User: The target is a Clan AA aspartic protease from the PVC group, possibly a single domain of it: MIWGVVNARREAVVTLHLRGPDGAEISVDAVVDSGFSGSLTLPAATVTTLGLTRQSGGSAIFADGSSHSFDIFAAEVEWDGNWRTILVSAVGTETLMGMGLLVGHELRIEVVPGGEVEINPLP

The starting antibody Fv, numbered sequentially along its heavy (H:) and light (L:) chains, is: VH: EVKLVESGGGLVKPGGSLKLSCAASGFLFEFNHMSWVRQTPEKRLEWVVSIYPSGDDNYLDSVKGRFTVSRDNARNILYLQMTSLRSEDTAMYFCARILPIGSNGYGAMDVWGAGTSVTVSS VL: DVLMTQTPLSLPVSLGDQASISCRSSQTLQRRKGRNFLDWFLQKPGQSPKLLIYKASERFSGVPDRFSGSGSGTDFTLKISRVEAEDLGVYYCFQNRPLQGTFGGGTKLEIK

Model: All structures and binding effects discussed here are inferred by computation, not observed.

User: What does L:R32T do in the first trial?

Model: It is computed to be unfavorable. In CDR-L1, L:R32 forms a salt bridge with target E118 and a backbone hydrogen bond to E116, while lying against the like-charged R108. Threonine yields no reliable binding mode, suggesting that arginine's reach and charge outweigh that repulsion.

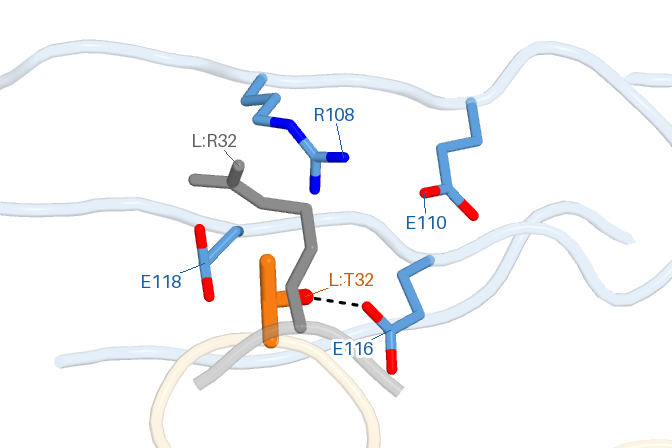
L:R32T is shown near target R108, E116 and E118, with the old side chain gray, the new one orange and target residues blue. Only one of the repeated predictions is pictured each time, with dashes for its possible hydrogen bonds; the text goes by what most predictions agree on, which may be fewer bonds.

User: What about H:F31L, in CDR-H1?

Model: The mutation is computed to be strongly unfavorable. H:F31 rests against target I26 on a strand and T46 and T49 on a helix. With leucine the complex cannot be placed with confidence, perhaps because this patch needs the broader aromatic ring.

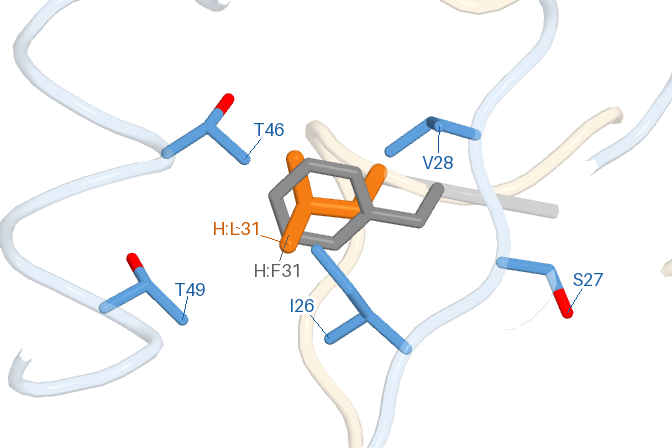
H:F31L appears beside target I26, T46 and T49.

User: And H:F31L together with H:D56R, H:S103R and L:R35K?

Model: This set is computed to be very unfavorable, with no dependable pose. Besides removing the ring, it reverses the charge that pairs H:D56 with target R9 and alters L:R35, which meets W3 and E116. H:F31L alone is already costly, so the others cannot be judged.

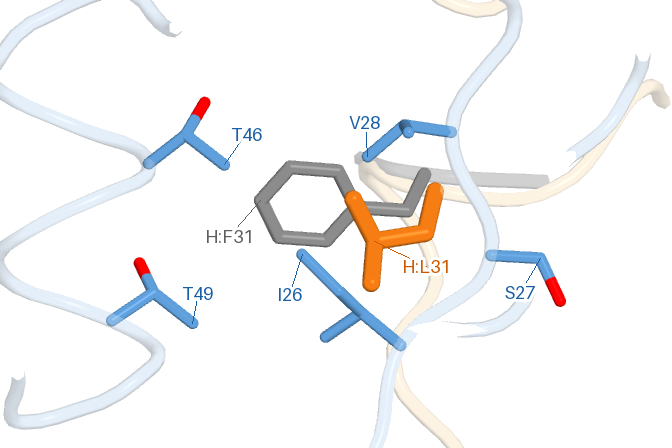
H:F31L is overlaid on the earlier design's pose, near target I26, T46 and T49.

User: How does L:K33L fare?

Model: Leucine here is computed to be unfavorable. L:K33, in CDR-L1, lies against target W3, and the variant has no trustworthy pose. Hydrophobicity alone seems insufficient beside this tryptophan, where a polar tip may help.

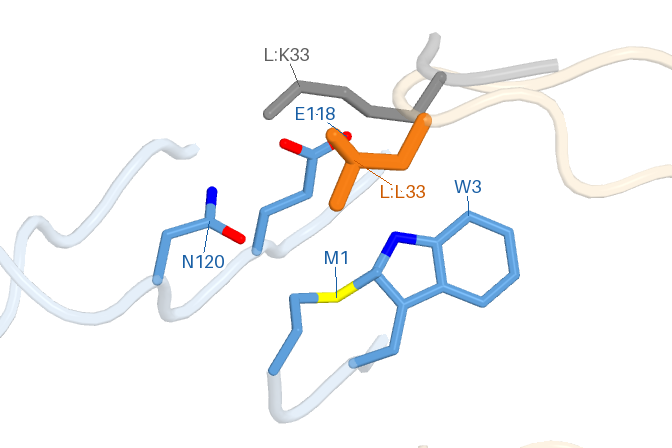
L:K33L is drawn with target M1, W3 and E118.

User: What happens with H:P53N and H:S103K?

Model: Together they are computed to be strongly unfavorable. H:P53 in CDR-H2 only grazes target D29, and H:S103 in CDR-H3 sits loosely near I2, E78 and D80. The variant's placement is uncertain, and those faint contacts do not explain the loss.

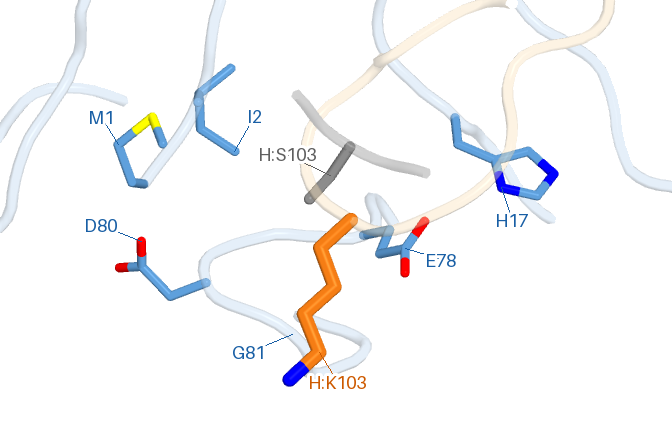
H:S103K is shown among target I2, E78, D80 and G81.

User: What about H:Y52S with H:P53I?

Model: The pair is computed to be favorable and becomes the current lead. Both original CDR-H2 residues merely brush target D29. Now H:S52 hydrogen-bonds to it and H:I53 nestles against S27 and V28. H:S54 also bonds to D29, while H:H33 switches from D29 to T15, and H:N104 and L:K33 lose contact with W3. A small hydroxyl beside a branched hydrophobe plausibly fits this strand better, though neither mutation is tested alone.

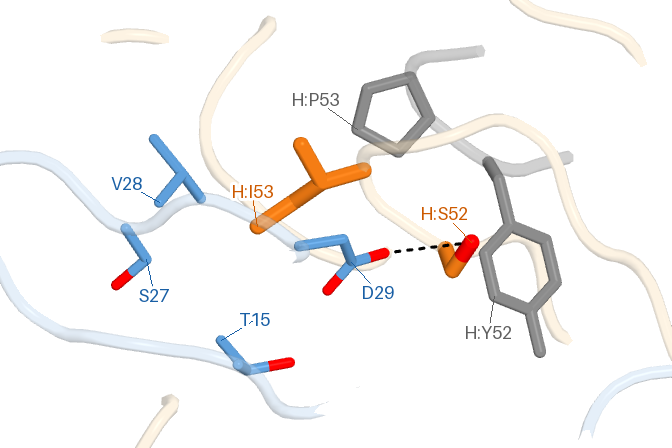
H:Y52S and H:P53I appear with target S27, V28 and D29.

User: On that lead, what do H:I53A, H:S103Y, L:R32K and L:L99G do?

Model: They are computed to be highly unfavorable, leaving no credible pose. They trim the side chains touching target S27, V28 and G114, add bulk beside I2, and replace the arginine at E118. Lost packing may contribute, but no single cause is isolated.

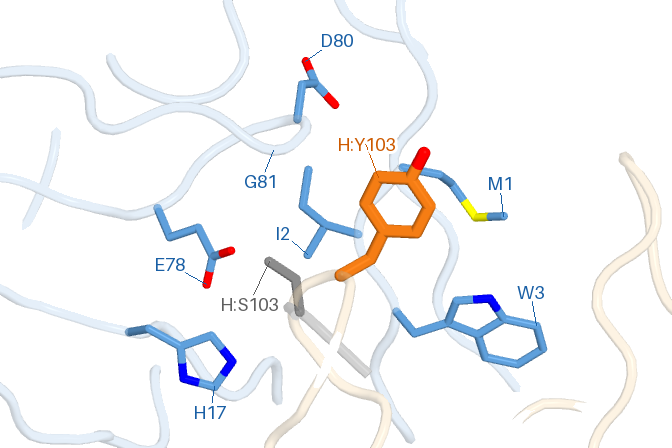
H:S103Y is superposed on the earlier design's pose, near target I2, W3 and E78.

User: And H:P100I by itself?

Model: This CDR-H3 mutation is computed to be favorable and joins the current lead. The proline touches target S27, whereas isoleucine contacts T15 and H17 and makes a backbone hydrogen bond to H17. Unlike proline, it has a backbone NH to donate, which may explain the gain. H:S103 also moves from I2 toward E78, D80 and G81, and L:R31 loses contact with W3.

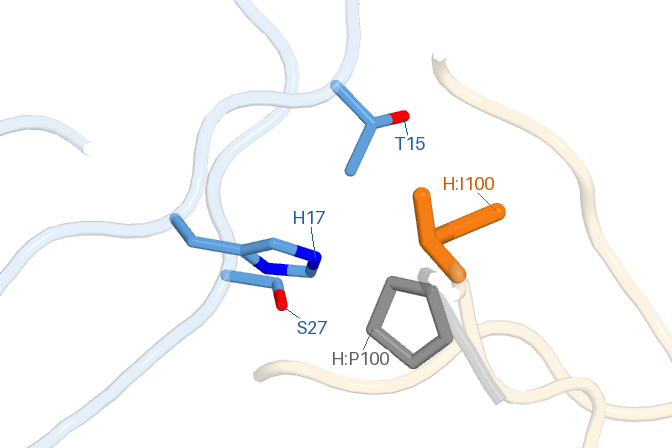
H:P100I is drawn with target T15, H17 and S27.

User: What comes of H:D56E, H:S103F, H:G105R and L:R35K?

Model: The combination is computed to be strongly unfavorable, and its binding mode is unresolved. In the current lead, H:D56 hydrogen-bonds to target N7, H:S103 bonds to the G81 backbone, H:G105 skims W3 and L:R35 leans on it. Phenylalanine lacks serine's hydroxyl, and the enlarged CDR-H3 may be crowded, but the effects cannot be separated.

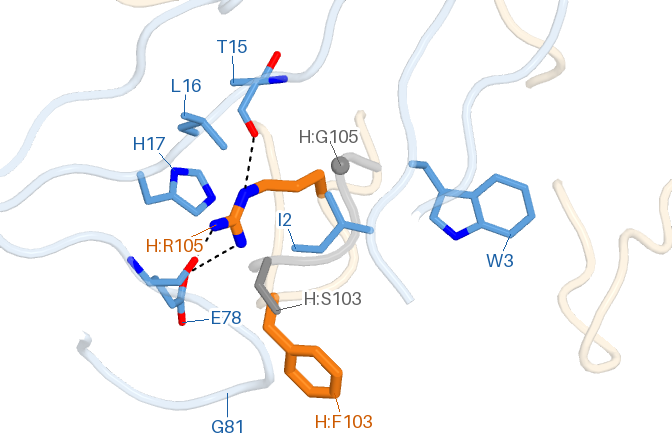
H:S103F and H:G105R are shown near target W3, H17, E78 and G81.

User: What about H:N32Y, H:D57E, H:N104S and H:A108I?

Model: These are computed to be favorable, and all enter the current lead. Only position H:104 reaches the target, faintly touching M1 and W3 before and W3 afterward. Elsewhere, H:H33 returns from T15 to D29 and H:S103 regains I2, while H:S54 loses a bond to D29, H:I100 loses packing with H17, and H:D56 nears the like-charged E11. The contacts do not explain the gain, which could come from altered loop shapes.

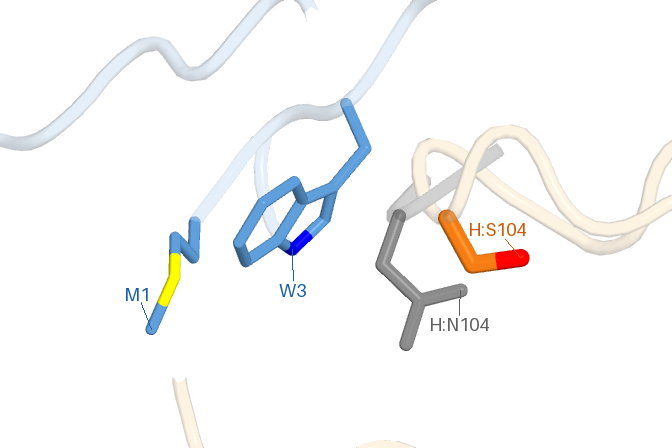
H:N104S appears beside target M1 and W3.

User: How do L:K33D and L:Q100P fare?

Model: The pair is computed to be very unfavorable. L:K33 now contacts target M1 and W3 and forms a salt bridge with E118. Aspartate stays against M1 and W3, even hydrogen-bonding to W3, but cannot pair with E118. L:R35 also leaves W3 as L:R31 meets it. Position L:100 in CDR-L3 makes no lasting contact either way, so the lost charge pair is a possible cause, though not an isolated one.

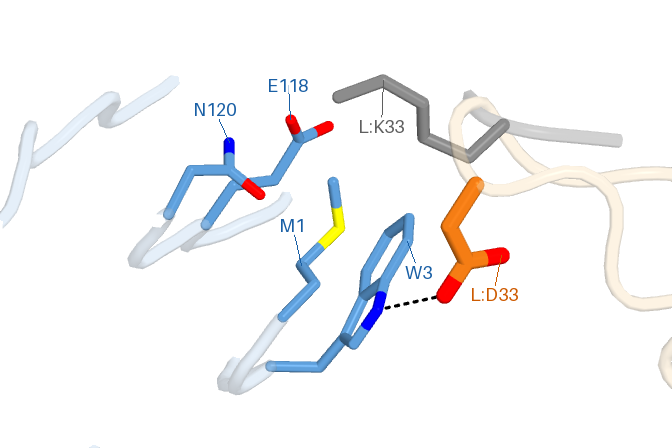
L:K33D is drawn with target M1, W3 and E118.

User: And L:K33D and L:Q100P with L:R35I and L:P98N added?

Model: This set is computed to be roughly neutral, so the current lead stays. L:D33 again trades the E118 salt bridge for a hydrogen bond to target W3. L:I35 gives up W3 and E116, and L:N98 gives up V5 and G114. H:H33 shifts to T15, H:S54 bonds to D29 and L:R31 meets W3. The contacts do not explain the recovery, but the L:K33 salt bridge appears dispensable in this setting.

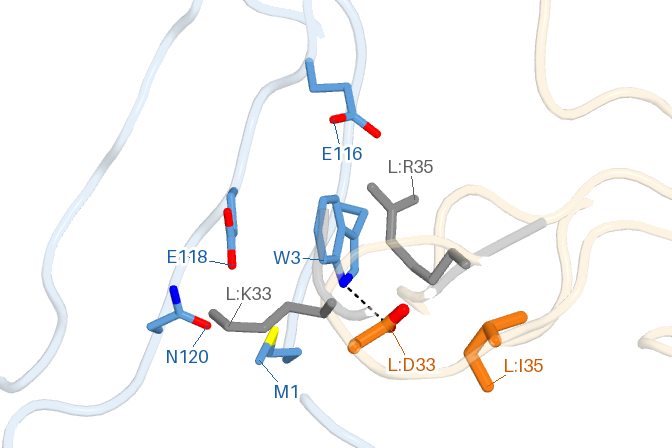
L:K33D and L:R35I are shown near target W3, E116 and E118.

User: What about L:R35I with L:P98K?

Model: That pairing is computed to be strongly unfavorable. Isoleucine loses arginine's salt bridge with target E116 and hardly reaches W3, while lysine drops proline's contacts with V5 and G114. Similar losses are tolerated in the previous trial, so they alone cannot explain this. The residue at L:98 or the surrounding mutations may matter.

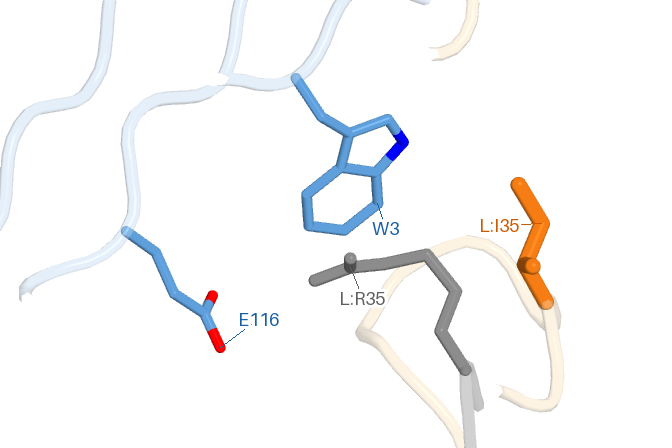
L:R35I appears with target W3 and E116.

User: What do H:S52R, H:D56N, H:S103M and L:R31L do?

Model: Collectively they are computed to be highly unfavorable. H:S52 only brushes target D29 in the current lead, and arginine adds a salt bridge there and a hydrogen bond to T15, although H:H33 loses its bond to D29. H:N56 keeps N7 but loses the R9 salt bridge. H:M103 gains E78 but forfeits the bond to the D80 backbone. L:L31 still touches E116 but loses the salt bridge and the bond to the G114 backbone. The polar losses probably outweigh the gains.

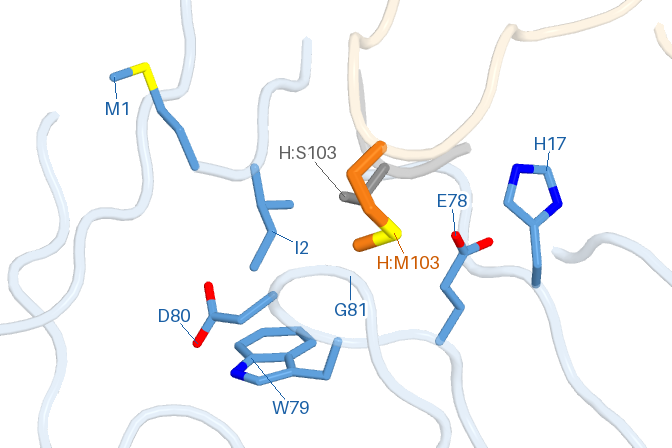
H:S103M is drawn among target I2, E78, D80 and G81.

User: And H:F31R, H:S54H, L:R32P and L:R35K?

Model: The result is computed to be very unfavorable, with no reliable placement. The ring against target I26, S27 and T49 disappears, as does the arginine that meets W3 and E118. Both positions suffer from single mutations in earlier trials, making them likelier causes than the changes near D29 and E116.

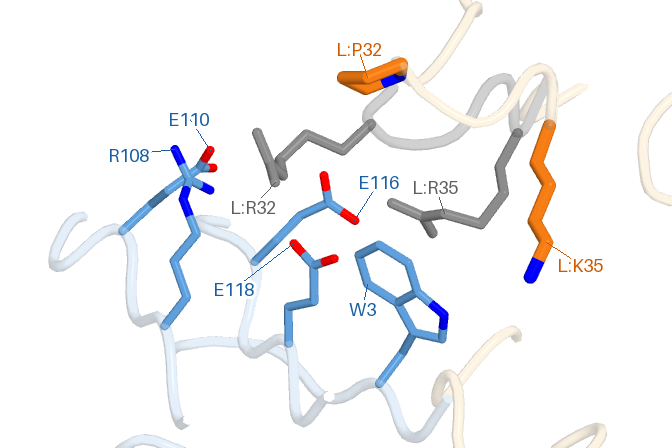
L:R32P and L:R35K are overlaid on the earlier design's pose, near target W3, E116 and E118.

User: What about H:G102Y, H:S103Y, L:R32V and L:R35S?

Model: These are computed to be strongly unfavorable, and no convincing pose emerges. H:G102 and H:S103 make backbone hydrogen bonds with target H17 and W3, a close approach that tyrosines may obstruct. The light-chain mutations also remove the charges that pair these positions with E118 and E116, so the cause remains ambiguous.

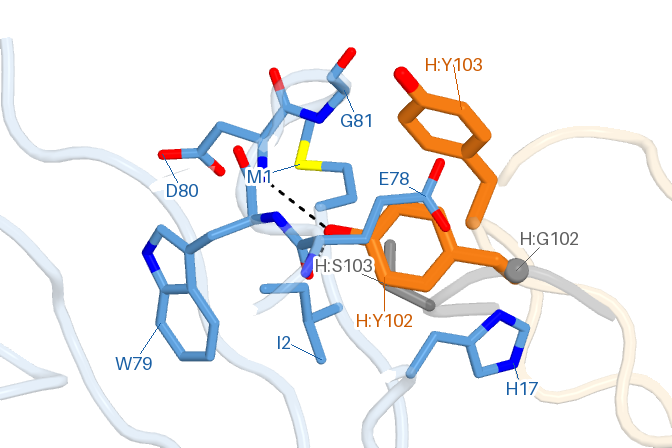
H:G102Y and H:S103Y are shown near target I2, H17, E78 and D80.

User: Which design is best overall, and what does this target want?

Model: The best carries H:N32Y, H:Y52S, H:P53I, H:D57E, H:P100I, H:N104S and H:A108I, with the light chain unchanged. It is computed to be far more favorable than the start, with a confidently predicted interface: VH: EVKLVESGGGLVKPGGSLKLSCAASGFLFEFYHMSWVRQTPEKRLEWVVSISISGDENYLDSVKGRFTVSRDNARNILYLQMTSLRSEDTAMYFCARILIIGSSGYGIMDVWGAGTSVTVSS VL: DVLMTQTPLSLPVSLGDQASISCRSSQTLQRRKGRNFLDWFLQKPGQSPKLLIYKASERFSGVPDRFSGSGSGTDFTLKISRVEAEDLGVYYCFQNRPLQGTFGGGTKLEIK

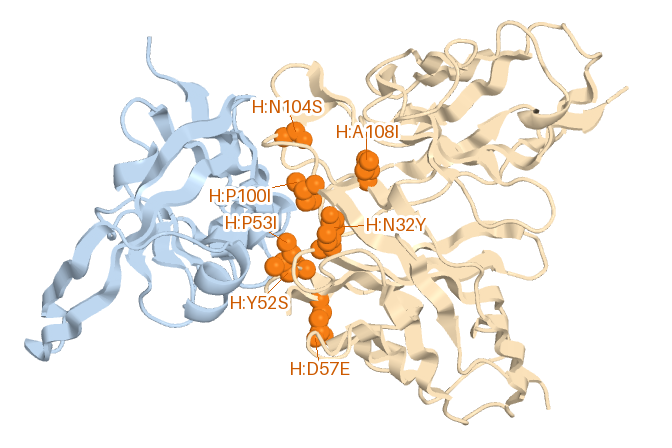
The whole final complex has the target in pale blue, the binder in pale orange and side chains that differ from the start as orange spheres.

On the heavy chain, the predictions favor an aromatic ring at H:31 against target I26 and T49, and isoleucine at H:100 against T15, with its backbone bonded to H17. They also favor a small polar residue at H:52 paired with a branched hydrophobe at H:53 along S27 to D29. H:H33 bonds to D29, and the acidic H:D56 meets N7 and R9. Small residues at H:102 and H:103 appear to suit the close approach to H17, W3 and D80, although larger ones are only tried alongside other mutations.

On the light chain, the predictions favor long, basic side chains at L:31, L:32, L:33 and L:35, facing target E116, E118 and W3, while L:P98 and L:L99 cover V5, P113 and G114. The clearest things to avoid are leucine at H:31 or L:33 and threonine at L:32. Bulk at H:103 and lost CDR-L1 charges generally accompany poorer predictions, though one combination tolerates losing the charges at L:33 and L:35.